Swapping side chains on a nanobody against a plant HscB co-chaperone

The starting design was a 125-residue nanobody (VHH), and the models could not place it reliably on its target. That target was a co-chaperone HscB C-terminal oligomerisation domain-containing protein from flowering plants (Mesangiospermae), and the sequence used may be just one domain of it. All structures here were computed, and every statement about binding is a prediction drawn from a modelled interface, with nothing measured.

Target sequence: MQLEGAHVDEEQTVSDPELLAEIMEIREAVEEVANPPALQQIQFQVKGSLDHWSKSFENAFKKRKFKEAITSIQRMTYYSRINEEIMRKL

Starting nanobody: QVQLQESGGGLVQPGGSLRLSCAASGFNLSDYAMGWFRQAPGKEREFVAASYQKFGPTNYADSVKGRFTISTDNAKNTVYLQMNSLNSGDTAVYYCAALDVLGPLVDDGDVEEYWGQGTQVTVSS

The two are predicted to dock like this:
Amino acid sequence: MQLEGAHVDEEQTVSDPELLAEIMEIREAVEEVANPPALQQIQFQVKGSLDHWSKSFENAFKKRKFKEAITSIQRMTYYSRINEEIMRKL
Amino acid sequence: QVQLQESGGGLVQPGGSLRLSCAASGFNLSDYAMGWFRQAPGKEREFVAASYQKFGPTNYADSVKGRFTISTDNAKNTVYLQMNSLNSGDTAVYYCAALDVLGPLVDDGDVEEYWGQGTQVTVSS
């Protein structure tokens, strides 16, 4: 536990418990699944999420809503790492 | 001490081409979202192009799609904007912008954004 310093962004830490739970569930499913059709189904959903957040980034960045743009990039990073794990197993 | 320095602007005839450069120092381009904006006299600064290297290069304003290309050279820590088929509507000061997407938590919660001083592009008509 090293929270010493200035501020912890409570909204960033707490505001996405549902996202973090979703990410954990997807990673566990990818870890447990061995057959390619099931992995490809998970990959389809992950790529849909990547596309969603890529469009969110574009909209936020062009409107100079930079906090939203960074949020979109951070979410895409989670899904991109999952997609890389799927690709290694396929 | 993040710094962005634009260059490559100038006077060009309609239909011509220019390549803008944005040299970055103090950070690694691969960890930043990079973009180009422009501001014509009497208008608000508007989006031109954006890229975050990890997910592919490019989002473009509708007015420049097919004519402009954003790209990067990591060895030179430089982002470029290739501008083709220029017209008088492209006359503006062009600004490079960088967003720190992987930096540490910031005490005041502000997004760390960085801007260059701009480079003038003038398309003669």

Residues are numbered sequentially along each chain, without an antibody numbering scheme. Every swap was made in the nanobody, whose binding loops are CDR1, CDR2 and CDR3. Each variant was compared with the parent sequence, meaning the best design up to that point.

1. Phe55→Leu in CDR2 and Leu99→Glu in CDR3 together lowered predicted affinity. The first swap traded an aromatic ring for a smaller aliphatic group, and the second put a negative charge in place of a hydrophobic side chain. Neither design had a trustworthy placement, so contacts could not explain the drop. The parent sequence was kept.

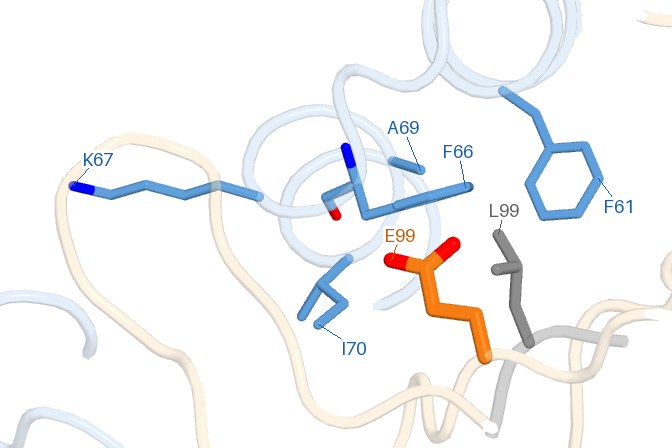
Close-up of Leu99→Glu near target Phe61, Phe66, Lys67 and Ile70, with the old side chain gray, the new one orange and target residues blue. Here and below, any dashes link polar atoms that lie close in one sampled model; the text follows the consensus of the predictions, so the two can differ.

2. With Ala33→Ile in CDR1, the design ranked about the same. The swap added branched hydrophobic bulk, but the nanobody still found no dependable position on the target, and Ala33 stayed.

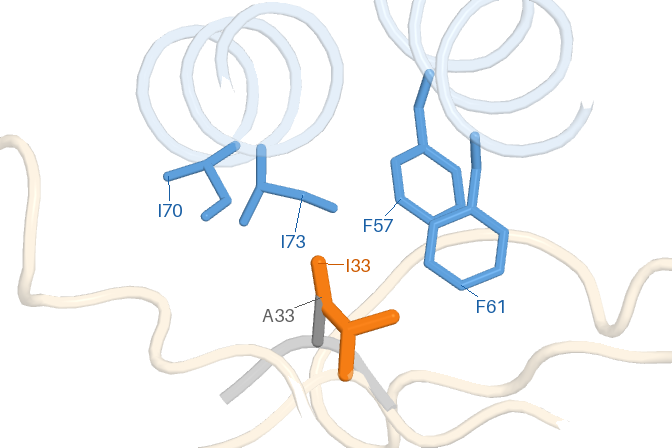
Close-up of Ala33→Ile with target Phe57, Phe61, Ile70 and Ile73.

3. Ala33→Gln with Gly35→Val, both in CDR1, gave what was expected to be a weaker binder. Two very small residues became a polar amide and a branched hydrocarbon. With the binding mode still unresolved, neither could be singled out as the cause, and both were dropped.

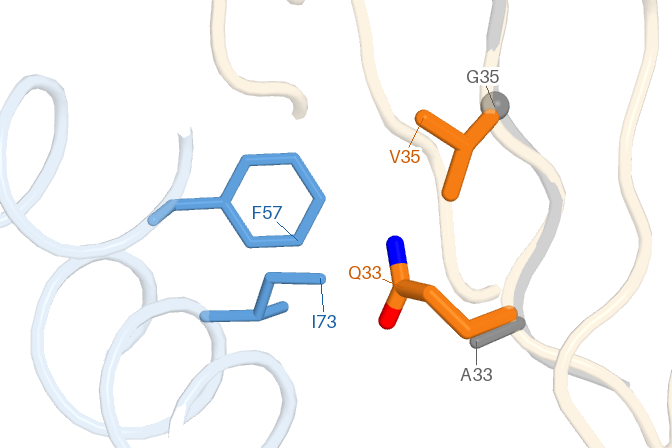
Close-up of Ala33→Gln and Gly35→Val with target Phe57 and Ile73, the old binder overlaid on the new pose.

4. Asp108→Phe in CDR3 left predicted affinity essentially unchanged. Exchanging an acid for an aromatic ring is a big chemical step, yet it produced no well-defined complex. The swap was not kept.

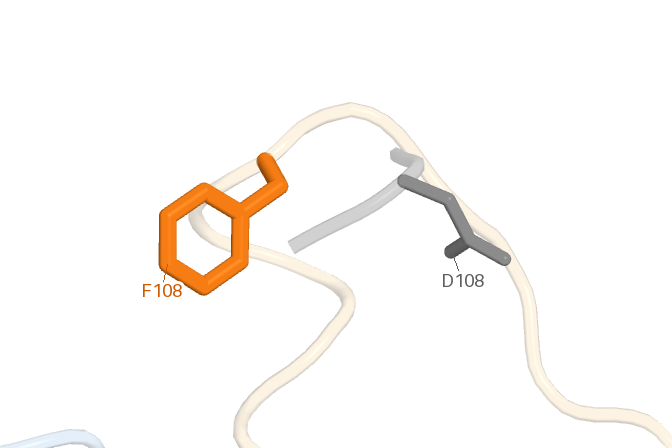
Close-up of Asp108→Phe, the old binder overlaid on the new pose, with no target residue near enough to draw.

5. After Leu99→Gly and Leu105→Gln in CDR3, the modelled interaction got weaker. Both swaps removed a hydrophobic side chain, which may have left the loop less nonpolar surface to bury, though no reliable structure supported that inference. Both leucines remained in the parent sequence.

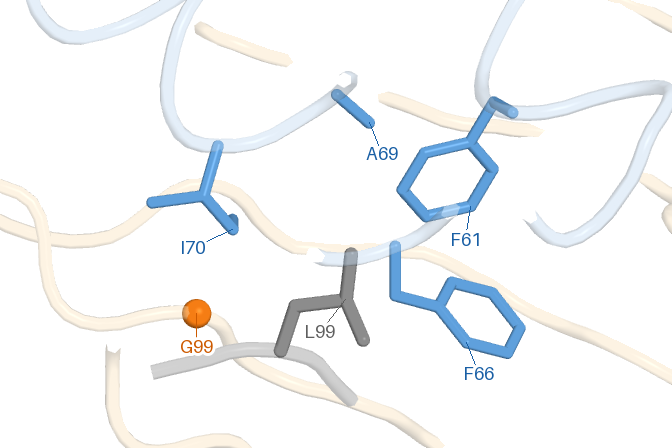
Close-up of Leu99→Gly with target Phe61, Phe66, Ala69 and Ile70.

6. Glu113→Lys, near the end of CDR3, ranked worse. This lone charge reversal suggested that glutamate suited the position better than lysine, but the placement was too uncertain to show why. Glu113 was retained.

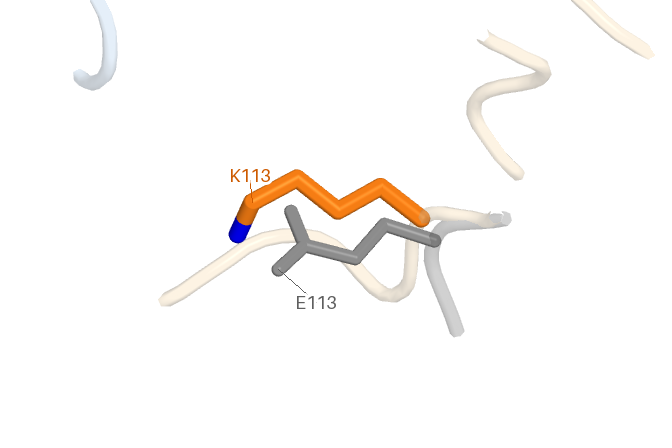
Close-up of Glu113→Lys, the old binder overlaid on the new pose, with no target residue close enough to show.

7. Asn59→Arg in CDR2 made no real difference to predicted affinity. Whereas the asparagine had no contacts that could be trusted, the arginine formed salt bridges with target Asp51 and Glu58, hydrogen-bonded to Ser54, and lay against Ser54, Lys55 and Glu58. Exposed charge pairs compete with water, which may be why such attractive contacts brought no gain. The parent sequence kept Asn59.

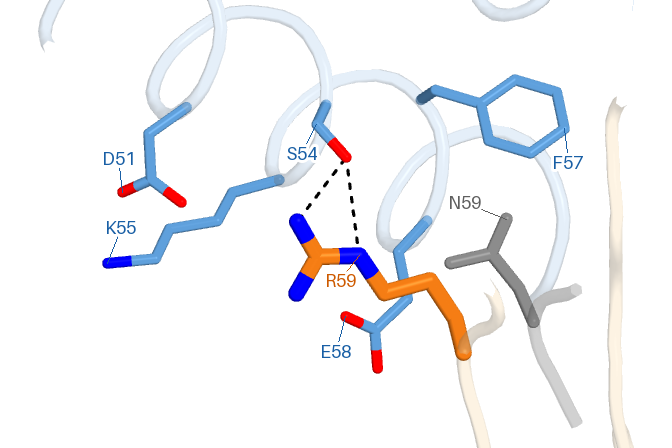
Close-up of Asn59→Arg with target Asp51, Ser54, Lys55 and Glu58.

8. Gly35→Tyr in CDR1, paired with Val101→Arg in CDR3, made predicted affinity fall. One swap introduced a large ring where there had been no side chain, and the other replaced a compact hydrophobe with a long cation. No credible binding mode emerged to tell their effects apart, and both were discarded.

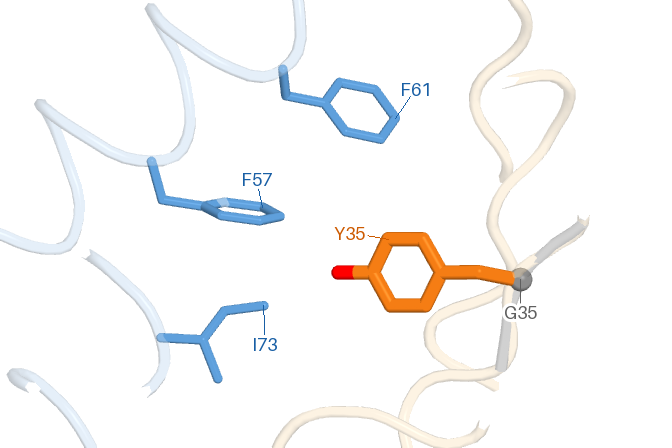
Close-up of Gly35→Tyr with target Phe57, Phe61 and Ile73, the old binder overlaid on the new pose.

9. Leu99→Val and Leu105→Val in CDR3 yielded what was expected to be a stronger binder. The parent had lacked a settled position, but now Val99 nestled against target Phe61, Phe66 and Ile70, while Val105 made no lasting contact. Variants with glutamate or glycine at position 99 had ranked worse, so a compact hydrophobe plausibly fitted this nonpolar patch best. Each of those variants also carried a second swap, however, and here too the credit belonged to the pair. Both valines entered the parent sequence.

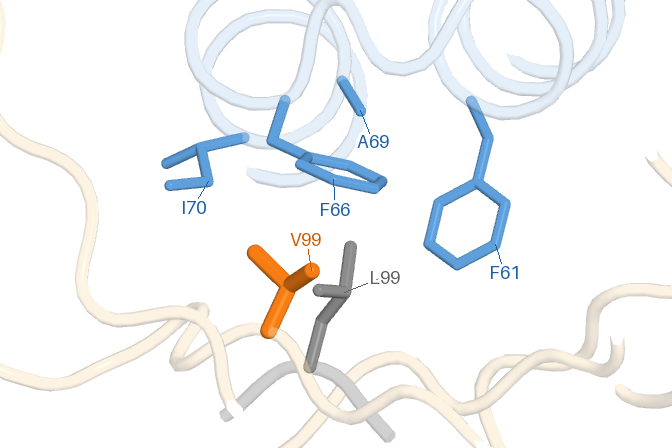
Close-up of Leu99→Val with target Phe61, Phe66, Ala69 and Ile70.

10. With Pro57→Ile in CDR2, predicted affinity rose sharply. The proline had made no consistent contact, whereas the isoleucine rested on target Phe57 and Met76. The nanobody also shifted, so that its Gly103 backbone hydrogen-bonded to target Gln74 and its Val105 met target Ile70. Isoleucine probably helped by covering more hydrophobic surface on the target's helices, and removing proline's backbone restraint may have let the loop adjust. This single swap was carried forward.

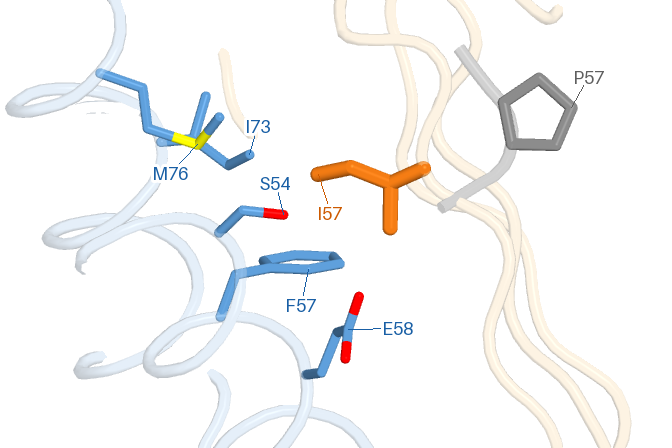
Close-up of Pro57→Ile with target Phe57, Glu58, Ile73 and Met76.

11. Asp100→Asn in CDR3 ranked level with the parent sequence. The acid and the amide each only grazed target Ile70, so the charge at this marginal position seemed to matter little. Asp100 stayed.

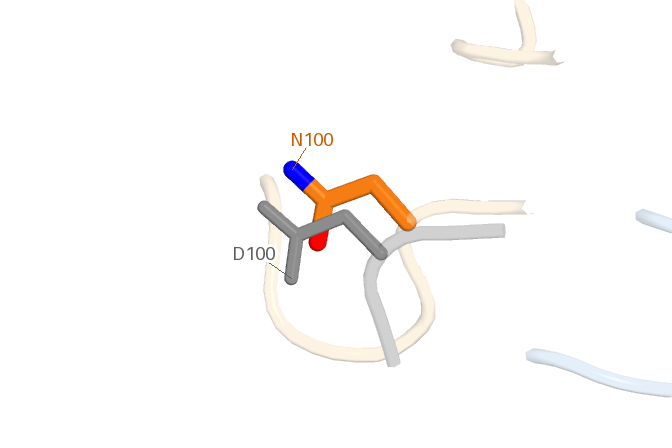
Close-up of Asp100→Asn, with no target residue near enough to draw.

12. Gly35→Ser in CDR1 and Val111→Leu in CDR3 made the modelled interaction much weaker. Ser35 pressed on target Phe61, which the glycine had only brushed. Val111 had reached target Phe66, Lys67 and Ile70, but the leucine kept only Ile70. As the nanobody shifted, its Tyr52 gained contact with target Phe57, its Leu102 met Ile73, and its Glu113 formed a salt bridge with Arg64. Its Arg45 also moved clear of the like-charged target Arg64. Against these gains, nanobody Ala33 lost target Phe57 and framework Phe37 lost target Phe61. The added bulk may have unseated a close fit, though either swap could have been responsible. Neither was kept.

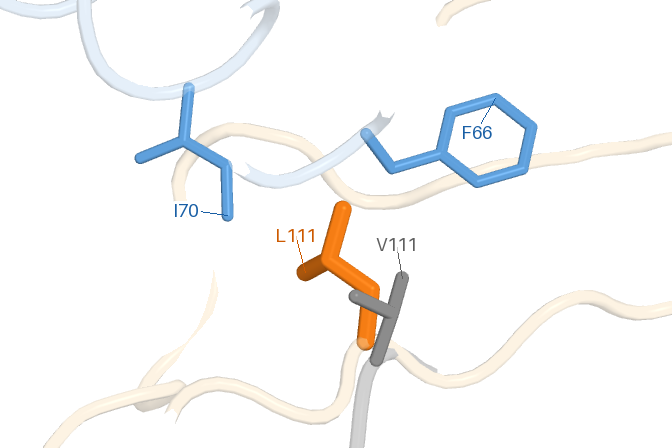
Close-up of Val111→Leu with target Phe66 and Ile70, the old binder overlaid on the new pose.

13. Predicted affinity held roughly steady with Val101→Asn in CDR3. The asparagine lay against target Ile70 and Ile73 just as the valine had, suggesting that this position could accept a small polar group. Elsewhere, nanobody Phe37 gained target Phe66, while Val99 lost Phe61 and Val105 lost Ile70. With no net benefit, the parent sequence kept Val101.

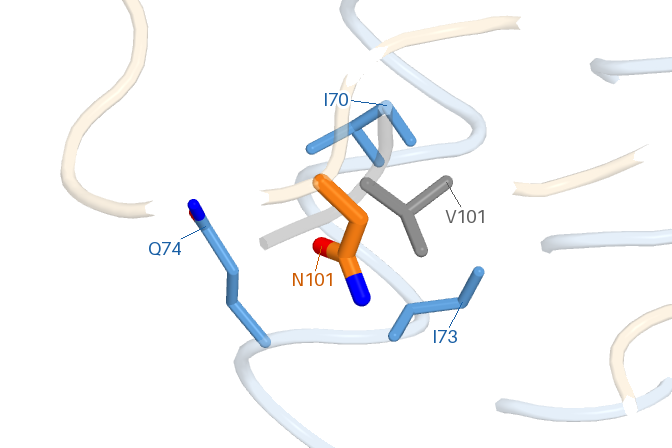
Close-up of Val101→Asn with target Ile70, Ile73 and Gln74.

14. Gly35→His in CDR1 ranked worse. In place of the glycine's faint contact with target Phe61, the histidine leaned on target Glu58 and hydrogen-bonded to it, but the nanobody now sat in a different pose. Because this swap came alone, it was direct evidence about position 35. The likeliest reading was that the parent's arrangement had no room for the ring, and the new hydrogen bond did not make up for abandoning that arrangement. Gly35 remained.

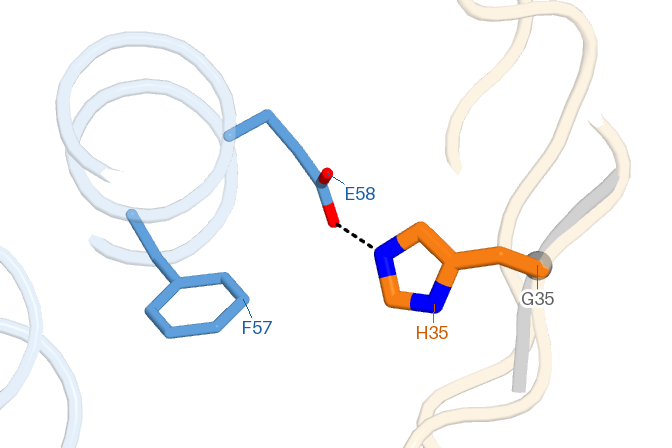
Close-up of Gly35→His with target Phe57 and Glu58, the old binder overlaid on the new pose.

15. Gly35→Ser in CDR1 with Asp108→Asn in CDR3 was expected to be a far weaker binder. Ser35 again bore on target Phe61, and Asn108 gave up the aspartate's glancing contact with target Lys67. Nanobody Ala33 lost target Phe57, Val99 lost Ile70, and framework Trp115 lost Phe66. Both serine variants had now fallen steeply and lost the same Ala33 contact, which hinted that even a small side chain at position 35 disturbed the fit. Serine was never tested alone, so this remained an inference. The parent sequence was unchanged.

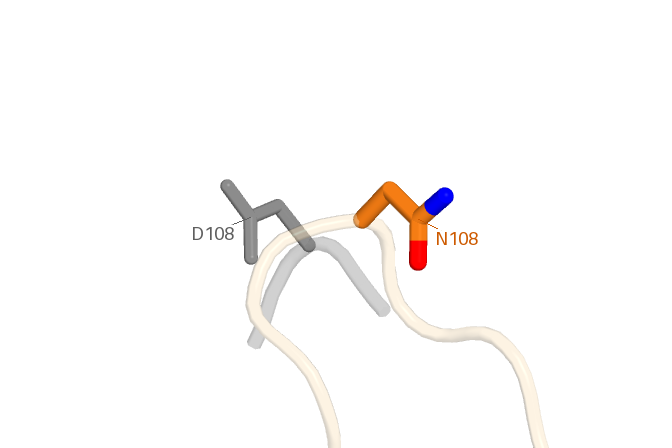
Close-up of Asp108→Asn, the old binder overlaid on the new pose, with no target residue close enough to show.

16. Phe55→Leu in CDR2 and Leu102→Arg in CDR3 strengthened the modelled interaction. The phenylalanine had covered target Ile73, Met76, Thr77 and Ser80, and the leucine kept just Ile73 and Met76. Arg102 lightly touched target Gln74, whereas Leu102 had had no stable partner. The nanobody's backbone gained hydrogen bonds from Val101 to target Gln74 and from Val106 to target Lys67, and Val105 also reached Lys67, although Ala33 and Val99 both lost target Phe61. Better seating of CDR3 may explain the gain, but neither swap was isolated. Phe55→Leu had also appeared in variant 1, which ranked worse with a different partner swap and parent. Both swaps were kept.

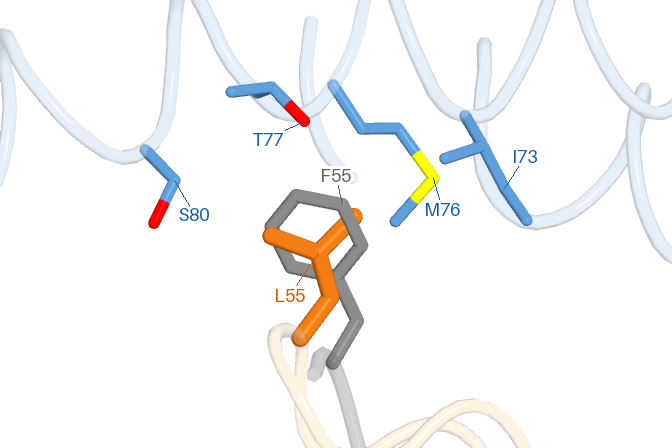
Close-up of Phe55→Leu with target Ile73, Met76, Thr77 and Ser80.

Variant 16 was the best design overall, carrying Phe55→Leu, Pro57→Ile, Leu99→Val, Leu102→Arg and Leu105→Val. It ranked far better than the start, and its interface was predicted with confidence.

Final nanobody: QVQLQESGGGLVQPGGSLRLSCAASGFNLSDYAMGWFRQAPGKEREFVAASYQKLGITNYADSVKGRFTISTDNAKNTVYLQMNSLNSGDTAVYYCAAVDVRGPVVDDGDVEEYWGQGTQVTVSS

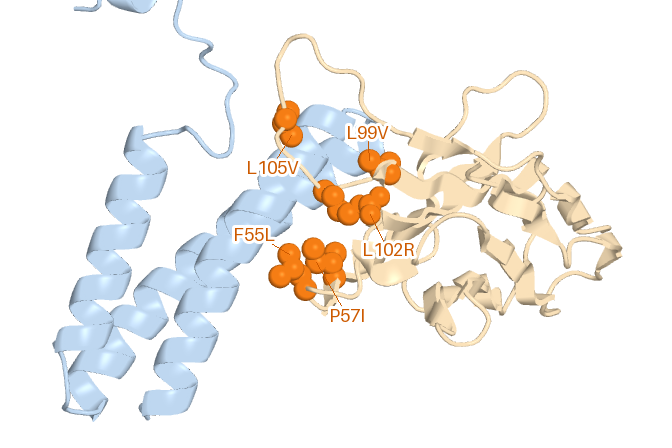
The whole final complex, with the target pale blue, the binder pale orange and the side chains that differ from the start as orange spheres.

Against this target, the predictions favored close hydrophobic cover of a largely helical face made of Phe57, Phe61, Phe66, Ile70, Ile73 and Met76. The clearest gain came from a branched hydrophobe at nanobody position 57, against target Phe57 and Met76, with nanobody Leu55 and Tyr52 covering target Ile73 nearby. In CDR3, compact valines at 99, 105 and 111 gathered around target Ile70, while position 101 accepted valine or asparagine. Aromatic framework residues completed the surface, with Phe37 and Phe47 on target Phe61 and Trp115 on target Phe66. The hydrogen bonds in the final model came from the CDR3 backbone, which held target Gln74 through Val101 and Gly103, and target Lys67 through Val106 and Asp107.

The predictions also favored keeping glycine at nanobody position 35, since every variant with a side chain there ranked worse. They argued against lysine at 113 and, less firmly because the swaps came in pairs, against glutamate or glycine at 99 and leucine at 111. New salt bridges or side-chain hydrogen bonds did not by themselves raise predicted affinity, and were not worth the loss of a snug hydrophobic fit.